# Designing an antibody Fv against a DUF2007 domain-containing protein

Target, a DUF2007 domain-containing protein from Bacillota bacterium: MSMKLLVNCRDDFEAQMLEDVLKSANIPVHRQYRGFGDAAKIYTGLGQDVDLYVREQNLEEARQLLEAFRDGALDHEDQI

Starting Fv (H: heavy, L: light, each numbered sequentially; unprefixed residues are the target's): VH: EVQLVESGGGLVKPGGSLKLSCAASGFTFSSAWMSWVRQTPEKRLEWVAMINPGGNVKYYPDSVKGRFTISRDNAKNTLYLQMSSLRSEDTAMYYCARLHTLDGFDYWGQGTLVTVSA VL: DIQMTQSPASQSASLGESVTITCLASQTIENVLAWYQQKPGKSPQLLIYAASNLADGVPSRFSGSGSGTKFSFKISSLQAEDFVSYYCQQSYTSSLTFGGGTKLEIK

Computed backbone of the complex, before any changes:
């Protein structure tokens, strides 16, 4: 199993913020919209859940990074 | 130490344009979400623009959408706000701010005053 | 947009007392709420993020609580420097909004 669900985001805004954190640590991330499997119809004007996937080997590192980020433990000065 | 220094404020007539700058130092500017926040004479705080680290994702409230453009030059560690079609209600102190984690702005500049008056 | 209703708009108190300020969100914002202090003539300073986490260097007499739509900010044992203005702010959606502010005045 190469790709694992990391987190469900409430919308594109949250997804973009978390993706930017993961990219700054060189963790590849894939965004998947939940509407694709269920959507024979187009839903417009509604917020959509967005899932973020990472490779299994990165899953624990990615989880720890997001937890540290949400807790304010990461410094922008140290993330390059 | 983190520093944000705004410039470019001034007096402008309604319908005019103005471009604000914010010089950033003391942190990795290219990794941070950045924002402009204004404070009206009535002391209300209003968010007016936000931009992601890469500069390719931007957000605005409806009150300024189509009139204001946020941008950044990561090579110069500078954030910008291009304002056009200015109105009297745009009169405010404009702050450059850095987004803390997912919420909250942990560093703010001292502000630059924009006055829109006939 | 999510409206943030902050109350009270002003509050009088004495040194050493405790005060509580409330923000109500018009819809759930989970815990994505910040509190700021603003001294006259200065820019806002972050005190609390994620509803309850103290920002670095913020004294422990400040605290925040709540989730969903109702949030509280408390200052215990008021000091002279605390008689300034306070704002809440949500960033749950990409249309960020602030509360109307609370001016804390010394009796």
């Amino acid at each position: 199993m190469s790709m694992k669900l990391l987190v469900n985001c409430r919308d594109d805004f949250e997804a973009q913020m978390l993706e930017d954190v993961l990219k700054s640590a060189n963790i590849p991330v894939h965004r998947q919209y939940r509407g694709f499997g269920d959507a024979a119809k187009i839903y417009t004007g509604l917020g959509q859940d967005v899932d973020l996937y990472v490779r299994e080997q990165n899953l624990e590192e990615a989880r720890q990074l997001l937890e540290a980020f949400r807790d304010g433990a990461l410094d922008h000065e140290d993330q390059i | 130490e983190v520093q944000l220094v705004e410039s470019g404020g001034g007096l402008v007539k309604p319908g005019g344009s103005l471009k604000l700058s914010c010089a950033a130092s003391g942190f990795t500017f290219s990794s941070a979400w950045m924002s402009w926040v204004r404070q009206t004479p009535e002391k209300r705080l209003e968010w007016v623009a936000m931009i992601n680290p890469g500069g390719n994702v931007k957000y605005y409230p409806d009150s300024v959408k189509g009139r204001f453009t946020i941008s950044r030059d990561n090579a110069k560690n500078t954030l910008y706000l291009q304002m056009s079609s200015l109105r009297s209600e745009d009169t405010a102190m404009y702050y450059c701010a850095r987004l803390h984690t997912l919420d909250g702005f942990d560093y703010w500049g001292q502000g630059t005053l924009v006055t829109v008056s006939a | 947009d999510i409206q943030m209703t902050q109350s009270p708009a002003s509050q009088s108190a004495s040194l050493g007392e405790s005060v509580t300020i409330t923000c109500l969100a018009s819809q759930t914002i989970e815990n994505v709420l910040a509190w700021y202090q603003q001294k006259p003539g200065k820019s806002p300073q972050l005190l609390i993020y994620a509803a309850s986490n103290l920002a670095d260097g913020v004294p422990s007499r400040f605290s925040g609580s709540g989730s969903g739509t109702k949030f509280s900010f408390k200052i215990s044992s008021l000091q002279a420097e605390d008689f300034v203005s306070y704002y809440c702010q949500q960033s749950y959606t990409s249309s960020l909004t602030f509360g109307g502010g609370t001016k804390l005045e010394i009796k």

All structures and binding effects here are predictions from modelled interfaces, not measurements.

## Trial 1: H:R98L

Is H:R98L predicted to improve on the starting design, the first parent?

Result: No, it is a step backward. In the parent, H:Arg98 of CDR-H3 rests against His76 in a target loop. Leucine is shorter and uncharged, so it may lose that contact, but the variant's placement is too uncertain to tell.

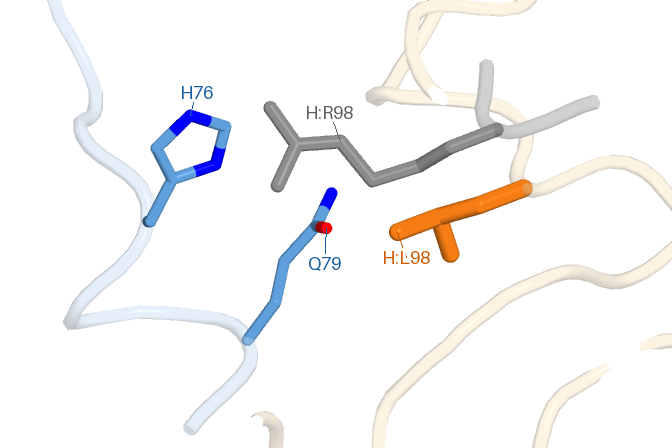
H:R98L near His76 and Gln79, with the old side chain gray, the new one orange and target residues blue. Here and below, any dashes link polar atoms that lie close in one sampled model; the discussion ignores those that don't recur across predictions.

## Trial 2: H:L102F and L:Y92E

Do H:L102F and L:Y92E weaken the predicted interaction?

Result: Yes, greatly. H:Leu102 in CDR-H3 lies against Met17, Phe69 and Arg70, while L:Tyr92 in CDR-L3 leans on Arg10 and hydrogen-bonds to it through its own backbone. No reliable pose emerges for the variant. Phenylalanine may crowd the site, or glutamate may replace the ring poorly despite complementing Arg10's charge.

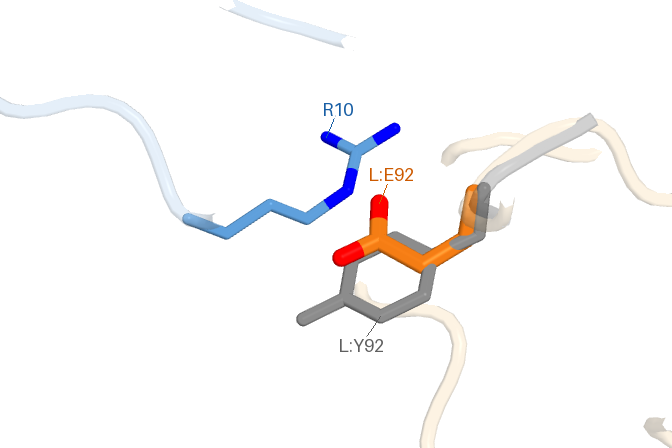
L:Y92E beside Arg10, overlaid on the parent's pose.

## Trial 3: L:S94F

Does L:S94F damage the modelled interface?

Result: Yes, binding likely suffers badly. L:Ser94 in CDR-L3 touches Phe13, as do H:Trp33, H:Met50 and H:Tyr59. The variant cannot be placed with confidence, which suggests that this busy spot has no room for another ring.

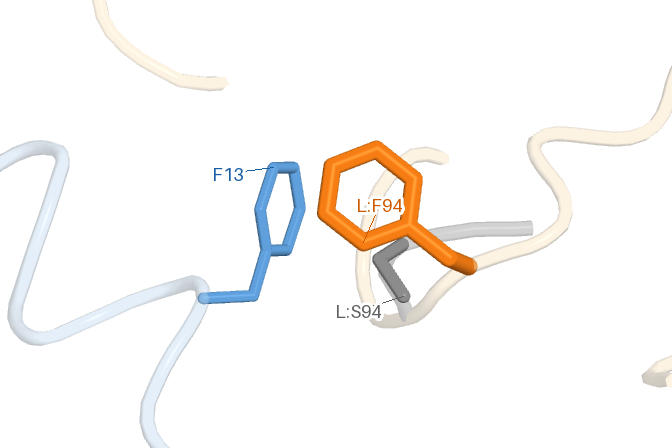
L:S94F beside Phe13, overlaid on the parent's pose.

## Trial 4: H:F27Y and L:Y49I

Are H:F27Y and L:Y49I expected to improve on the parent?

Result: No, they set it back. H:Phe27 in CDR-H1 contacts Glu77, and the framework residue L:Tyr49 lies against Asp71 and hydrogen-bonds to its backbone. One change adds a hydroxyl, while the other removes both hydroxyl and ring. Without a dependable pose, the cause stays open.

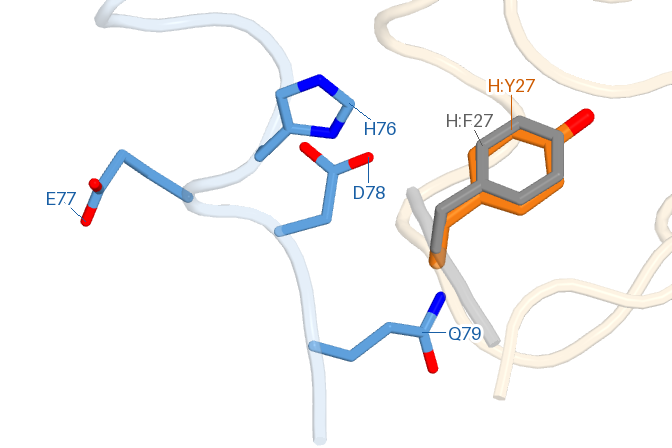
H:F27Y near His76, Glu77, Asp78 and Gln79.

## Trial 5: H:V57K and H:T101V

Do H:V57K and H:T101V loosen predicted binding?

Result: Yes, by a wide margin. H:Val57 in CDR-H2 meets Gln16, and H:Thr101 in CDR-H3 meets Phe69. Lysine brings length and charge to a compact contact, while valine keeps threonine's shape without its hydroxyl. The variant has no trustworthy pose, and either change could be responsible.

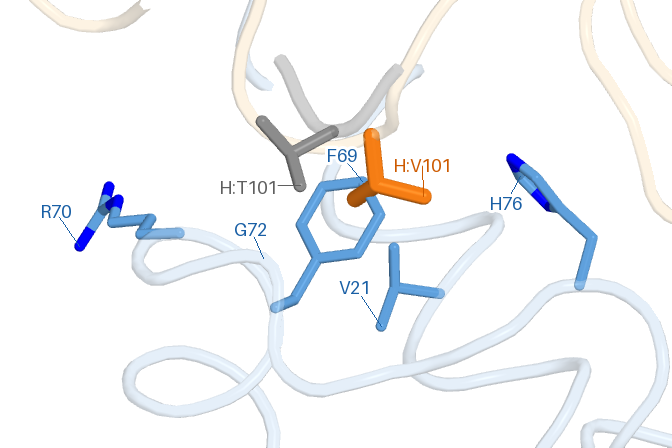
H:T101V near Phe69, Arg70 and Gly72, overlaid on the parent's pose.

## Trial 6: H:A32I and H:W33M

Do H:A32I and H:W33M harm the computed interface?

Result: Yes, binding likely suffers severely. In CDR-H1, H:Ala32 has no stable target contact, but H:Trp33 covers Phe13, Gln16 and Met17 and hydrogen-bonds to Asp20. Methionine offers neither the broad ring nor its NH donor. That is a plausible cause, though the pose is unresolved and isoleucine's bulk may contribute.

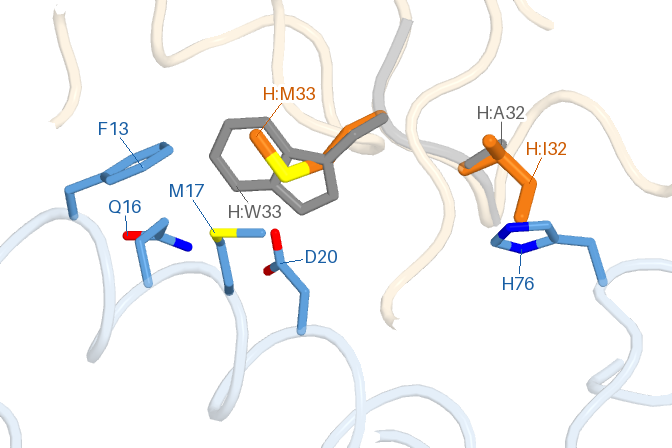
H:W33M and H:A32I near Phe13, Gln16, Met17 and Asp20, overlaid on the parent's pose.

## Trial 7: H:T28R and H:Y59R

Are H:T28R and H:Y59R a predicted improvement?

Result: No, they are a large step backward. H:Thr28 in CDR-H1 only grazes His76 and Ile80, whereas H:Tyr59 in CDR-H2 sits against Phe13. Trading that aromatic partner for a flexible, charged chain may be costly, but the changes come together and the variant's position is uncertain.

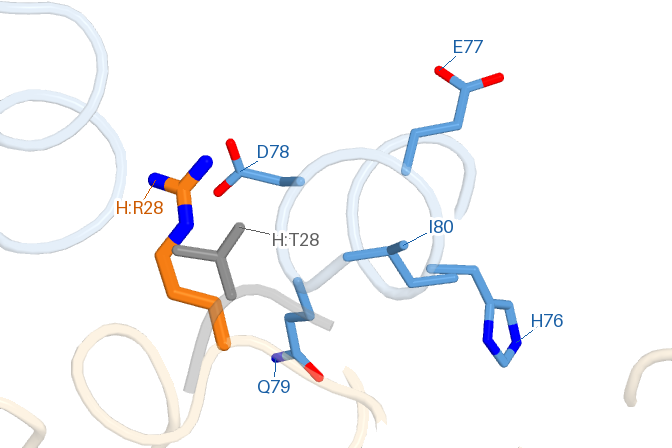
H:T28R beside the target stretch from His76 to Ile80.

## Trial 8: L:N53L and L:S91Y

Do L:N53L and L:S91Y weaken the modelled interaction?

Result: Yes, sharply. L:Asn53 in CDR-L2 just brushes Arg70, and L:Ser91 in CDR-L3 brushes Arg10 and Phe13. The variant finds no convincing pose, and such faint contacts do not explain the loss. Tyrosine's bulk might disturb the binder's own loops.

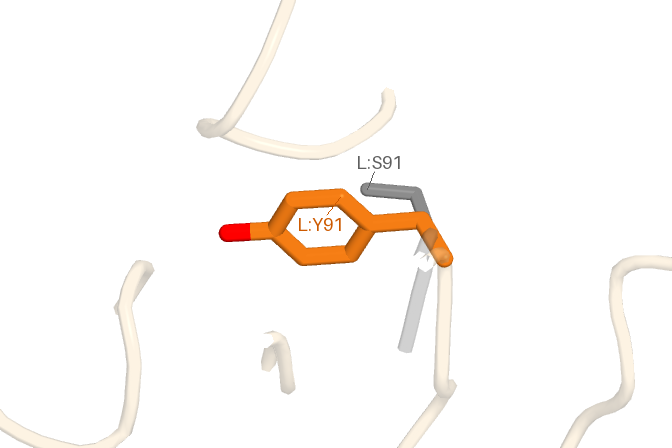
L:S91Y, with no target residue close enough to be drawn.

## Trial 9: H:G54D

Does H:G54D damage the predicted interface?

Result: No, it likely benefits binding. H:Gly54 in CDR-H2 has no lasting target contact, whereas aspartate forms a salt bridge with Lys23. This probably helps by extending the grip on the helix one turn beyond Asp20. The variant becomes the parent.

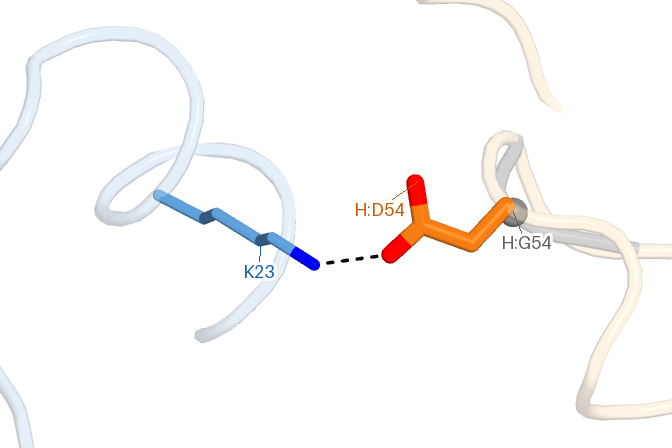
H:G54D beside Lys23.

## Trial 10: H:G26E and L:Y49F

Are H:G26E and L:Y49F predicted to beat the new parent?

Result: No, they are roughly equal to it. Glutamate at H:26 in CDR-H1 skims Glu77, where glycine made no steady contact, and H:Phe27 also comes against Glu77. L:Phe49 loses the hydrogen bond to Asp71's backbone but rests on Asp71 and Gly72, so the ring may be enough here. Neither change is kept.

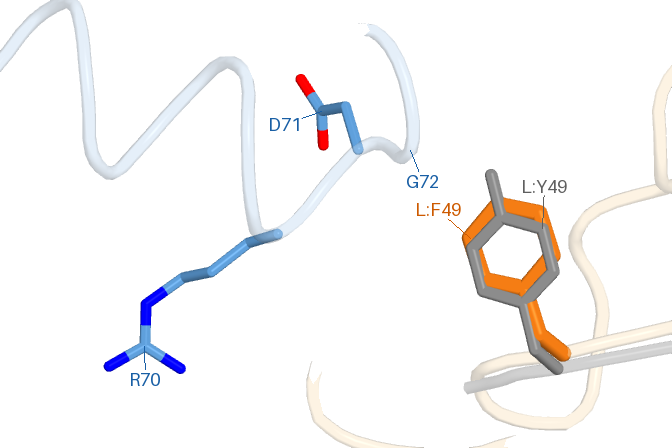
L:Y49F near Arg70, Asp71 and Gly72.

## Trial 11: H:G26S and H:F27I

Do H:G26S and H:F27I weaken predicted binding?

Result: No, it is essentially unaffected. Position H:26 stays clear of the target, and H:Ile27 gives up the phenylalanine's contact with His76. That histidine also loses contact with H:Ala32 and a hydrogen bond to H:Leu99's backbone. These links appear dispensable, but the parent stays.

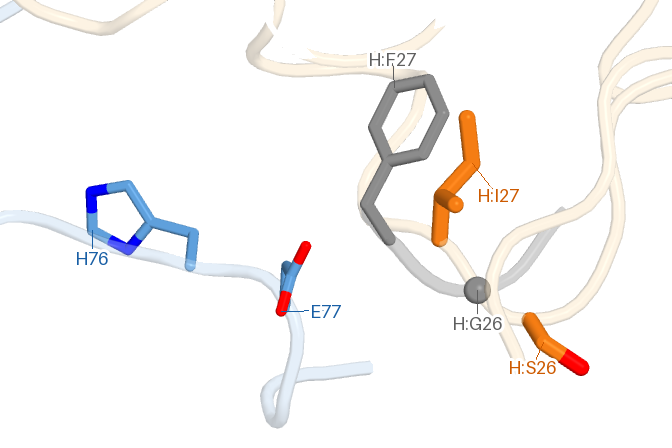
H:F27I and H:G26S near His76 and Glu77.

## Trial 12: H:P53I and H:V57T

Do H:P53I and H:V57T hurt the modelled interface?

Result: No, binding likely benefits. In CDR-H2, H:Ile53 keeps proline's contact with Asp20 and adds a hydrogen bond from its backbone NH, a group proline lacks. H:Thr57 touches Gln16 more lightly than valine did, and H:Leu99's backbone bond to His76 disappears. The new bond is a plausible reason for the gain, though neither change is tested alone. Both are carried forward.

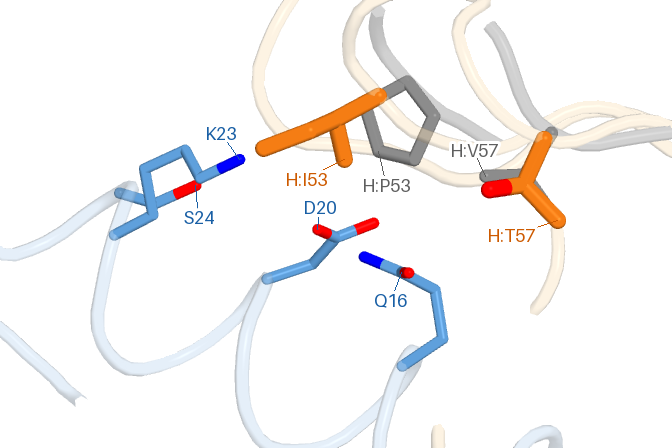
H:P53I and H:V57T near Gln16, Asp20, Lys23 and Ser24.

## Trial 13: H:T101G and H:L102G

Are H:T101G and H:L102G expected to improve on the parent?

Result: Yes, they are an improvement. Threonine's contact with Phe69 and leucine's with Met17, Phe69 and Arg70 give way to glancing touches from the glycines. Meanwhile H:His100 settles against Gly72, and L:Tyr49 against Asp71. A slimmer, more flexible CDR-H3 may let these neighbours approach more closely. Both glycines join the parent.

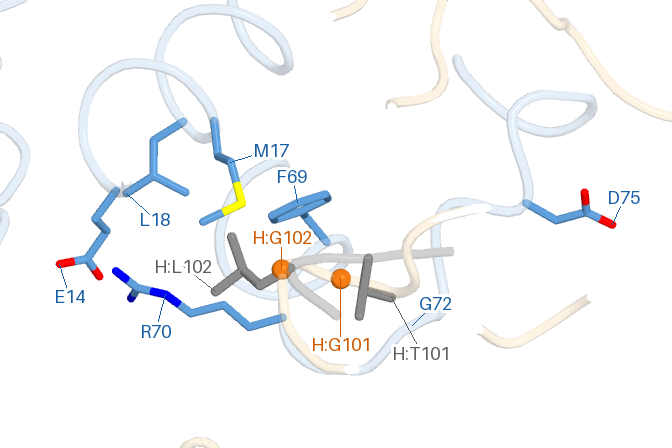
H:L102G and H:T101G near Met17, Phe69, Arg70 and Gly72.

## Trial 14: H:A32L and L:S94T

Do H:A32L and L:S94T weaken the computed interaction?

Result: Yes, they weaken it. H:Leu32 loses alanine's faint touch on His76, while L:Thr94 contacts Phe13 as serine did. Elsewhere, hydrogen bonds vanish between H:Ser31 and Ser24 and between L:Tyr49 and Asp71's backbone. Either larger side chain may nudge the binder out of position, and neither is kept.

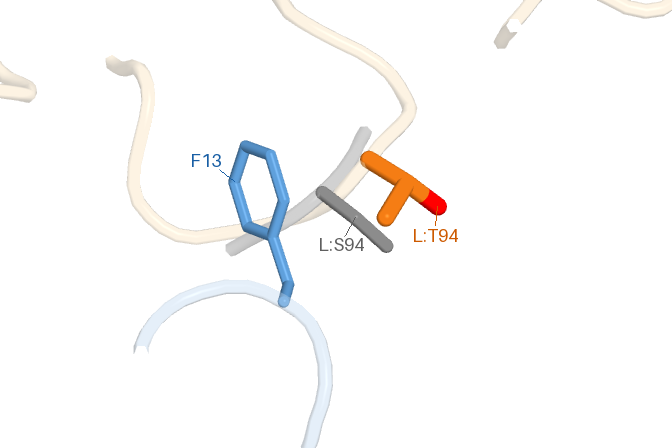
L:S94T beside Phe13.

## Trial 15: H:T28M

Does H:T28M damage the predicted interface?

Result: No, binding likely holds. H:Thr28 now lies against His76 and hydrogen-bonds to its backbone. Methionine bonds to that backbone through its own main chain and reaches Gln79 instead. The trade appears even, so the parent keeps threonine.

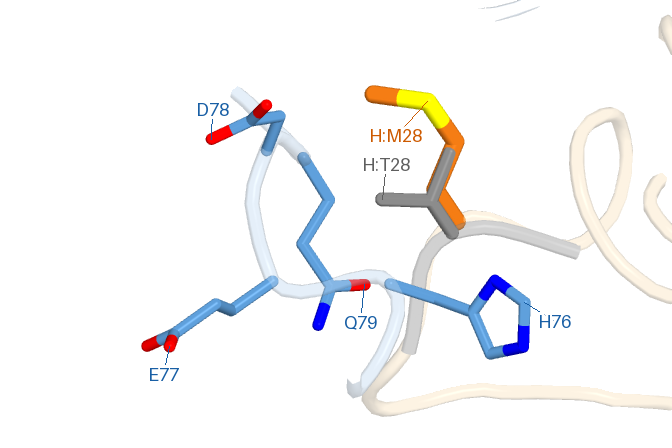
H:T28M near His76, Glu77, Asp78 and Gln79.

## Trial 16: H:G102Y and L:S91D

Are H:G102Y and L:S91D predicted to better the parent?

Result: No, they are a step backward. Where glycine only skimmed Met17 and Phe69, H:Tyr102 presses against Glu14, Met17, Phe69 and Arg70 and hydrogen-bonds to Arg10 and Glu14. L:Asp91, like serine, hardly reaches Arg10 and Phe13, and H:Ser31 loses its bond to Ser24. The added contacts may come with strain, or the aspartate's charge may be poorly satisfied. The parent stays.

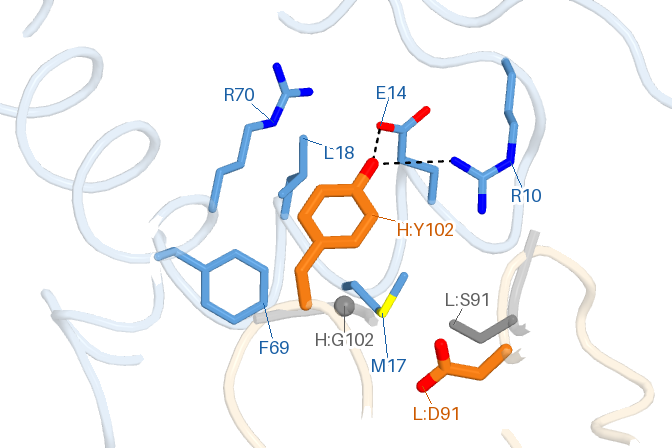
H:G102Y and L:S91D near Arg10, Glu14, Met17, Phe69 and Arg70.

## Trial 17: H:S31L and H:N52Y

Do H:S31L and H:N52Y weaken predicted binding?

Result: Yes, drastically. H:Ser31 in CDR-H1 hydrogen-bonds to Ser24 and, through its backbone, to His76. H:Asn52 in CDR-H2 hydrogen-bonds to Asp20. Bulky replacements probably disrupt these short polar links, but no reliable pose shows which matters more. Both changes are dropped.

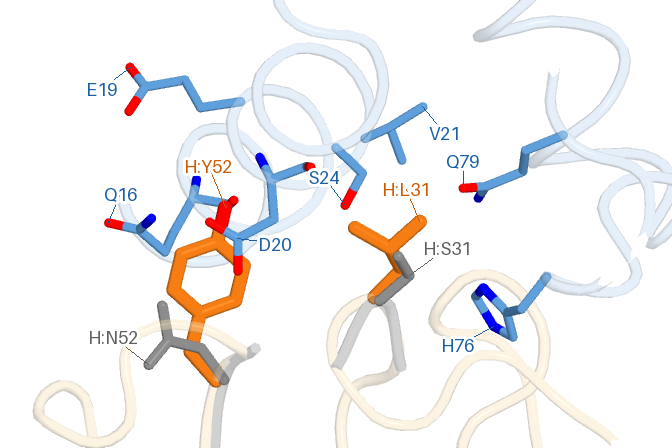
H:N52Y and H:S31L near Asp20, Ser24 and His76, overlaid on the parent's pose.

## The final design

The best design carries H:P53I, H:G54D, H:V57T, H:T101G and H:L102G. It is predicted to bind far better than the start, with a confidently modelled interface.

Final sequence: VH: EVQLVESGGGLVKPGGSLKLSCAASGFTFSSAWMSWVRQTPEKRLEWVAMINIDGNTKYYPDSVKGRFTISRDNAKNTLYLQMSSLRSEDTAMYYCARLHGGDGFDYWGQGTLVTVSA VL: DIQMTQSPASQSASLGESVTITCLASQTIENVLAWYQQKPGKSPQLLIYAASNLADGVPSRFSGSGSGTKFSFKISSLQAEDFVSYYCQQSYTSSLTFGGGTKLEIK

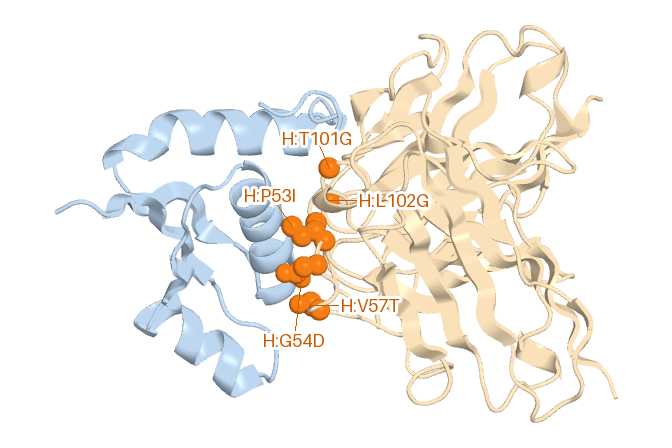
The whole final complex, with the target pale blue, the binder pale orange and side chains that differ from the start as orange spheres.

## What this target wants from a binder

The predictions favor a binder centred on the helix from Phe13 to Ser24. Phe13 is enclosed by aromatic H:Trp33 and H:Tyr59, hydrophobic H:Met50 and small L:Ser94. Asp20 takes hydrogen bonds from H:Trp33, H:Asn52 and the backbone of H:Ile53, suggesting a residue other than proline there. Lys23 suits an acidic side chain at H:54, the only gain traced to a single change, and Ser24 pairs with small, polar H:Ser31.

Around that helix, the models favor the glycine pair at H:101 and H:102, with H:His100 against Gly72. They also support keeping an aromatic ring at L:49 by Asp71 and L:Tyr92 on Arg10. Positions H:26 to H:28, near the His76 loop, tolerate several substitutions without predicted gain.

The clearest things to avoid are a bulky ring at L:94 and leucine in place of H:Arg98. Enlarging H:31, H:32, H:52 or L:91, putting a ring at H:102, or removing the rings at H:33, H:59 or L:92 also accompanies weaker predicted binding, though only in paired changes where the blame cannot be assigned.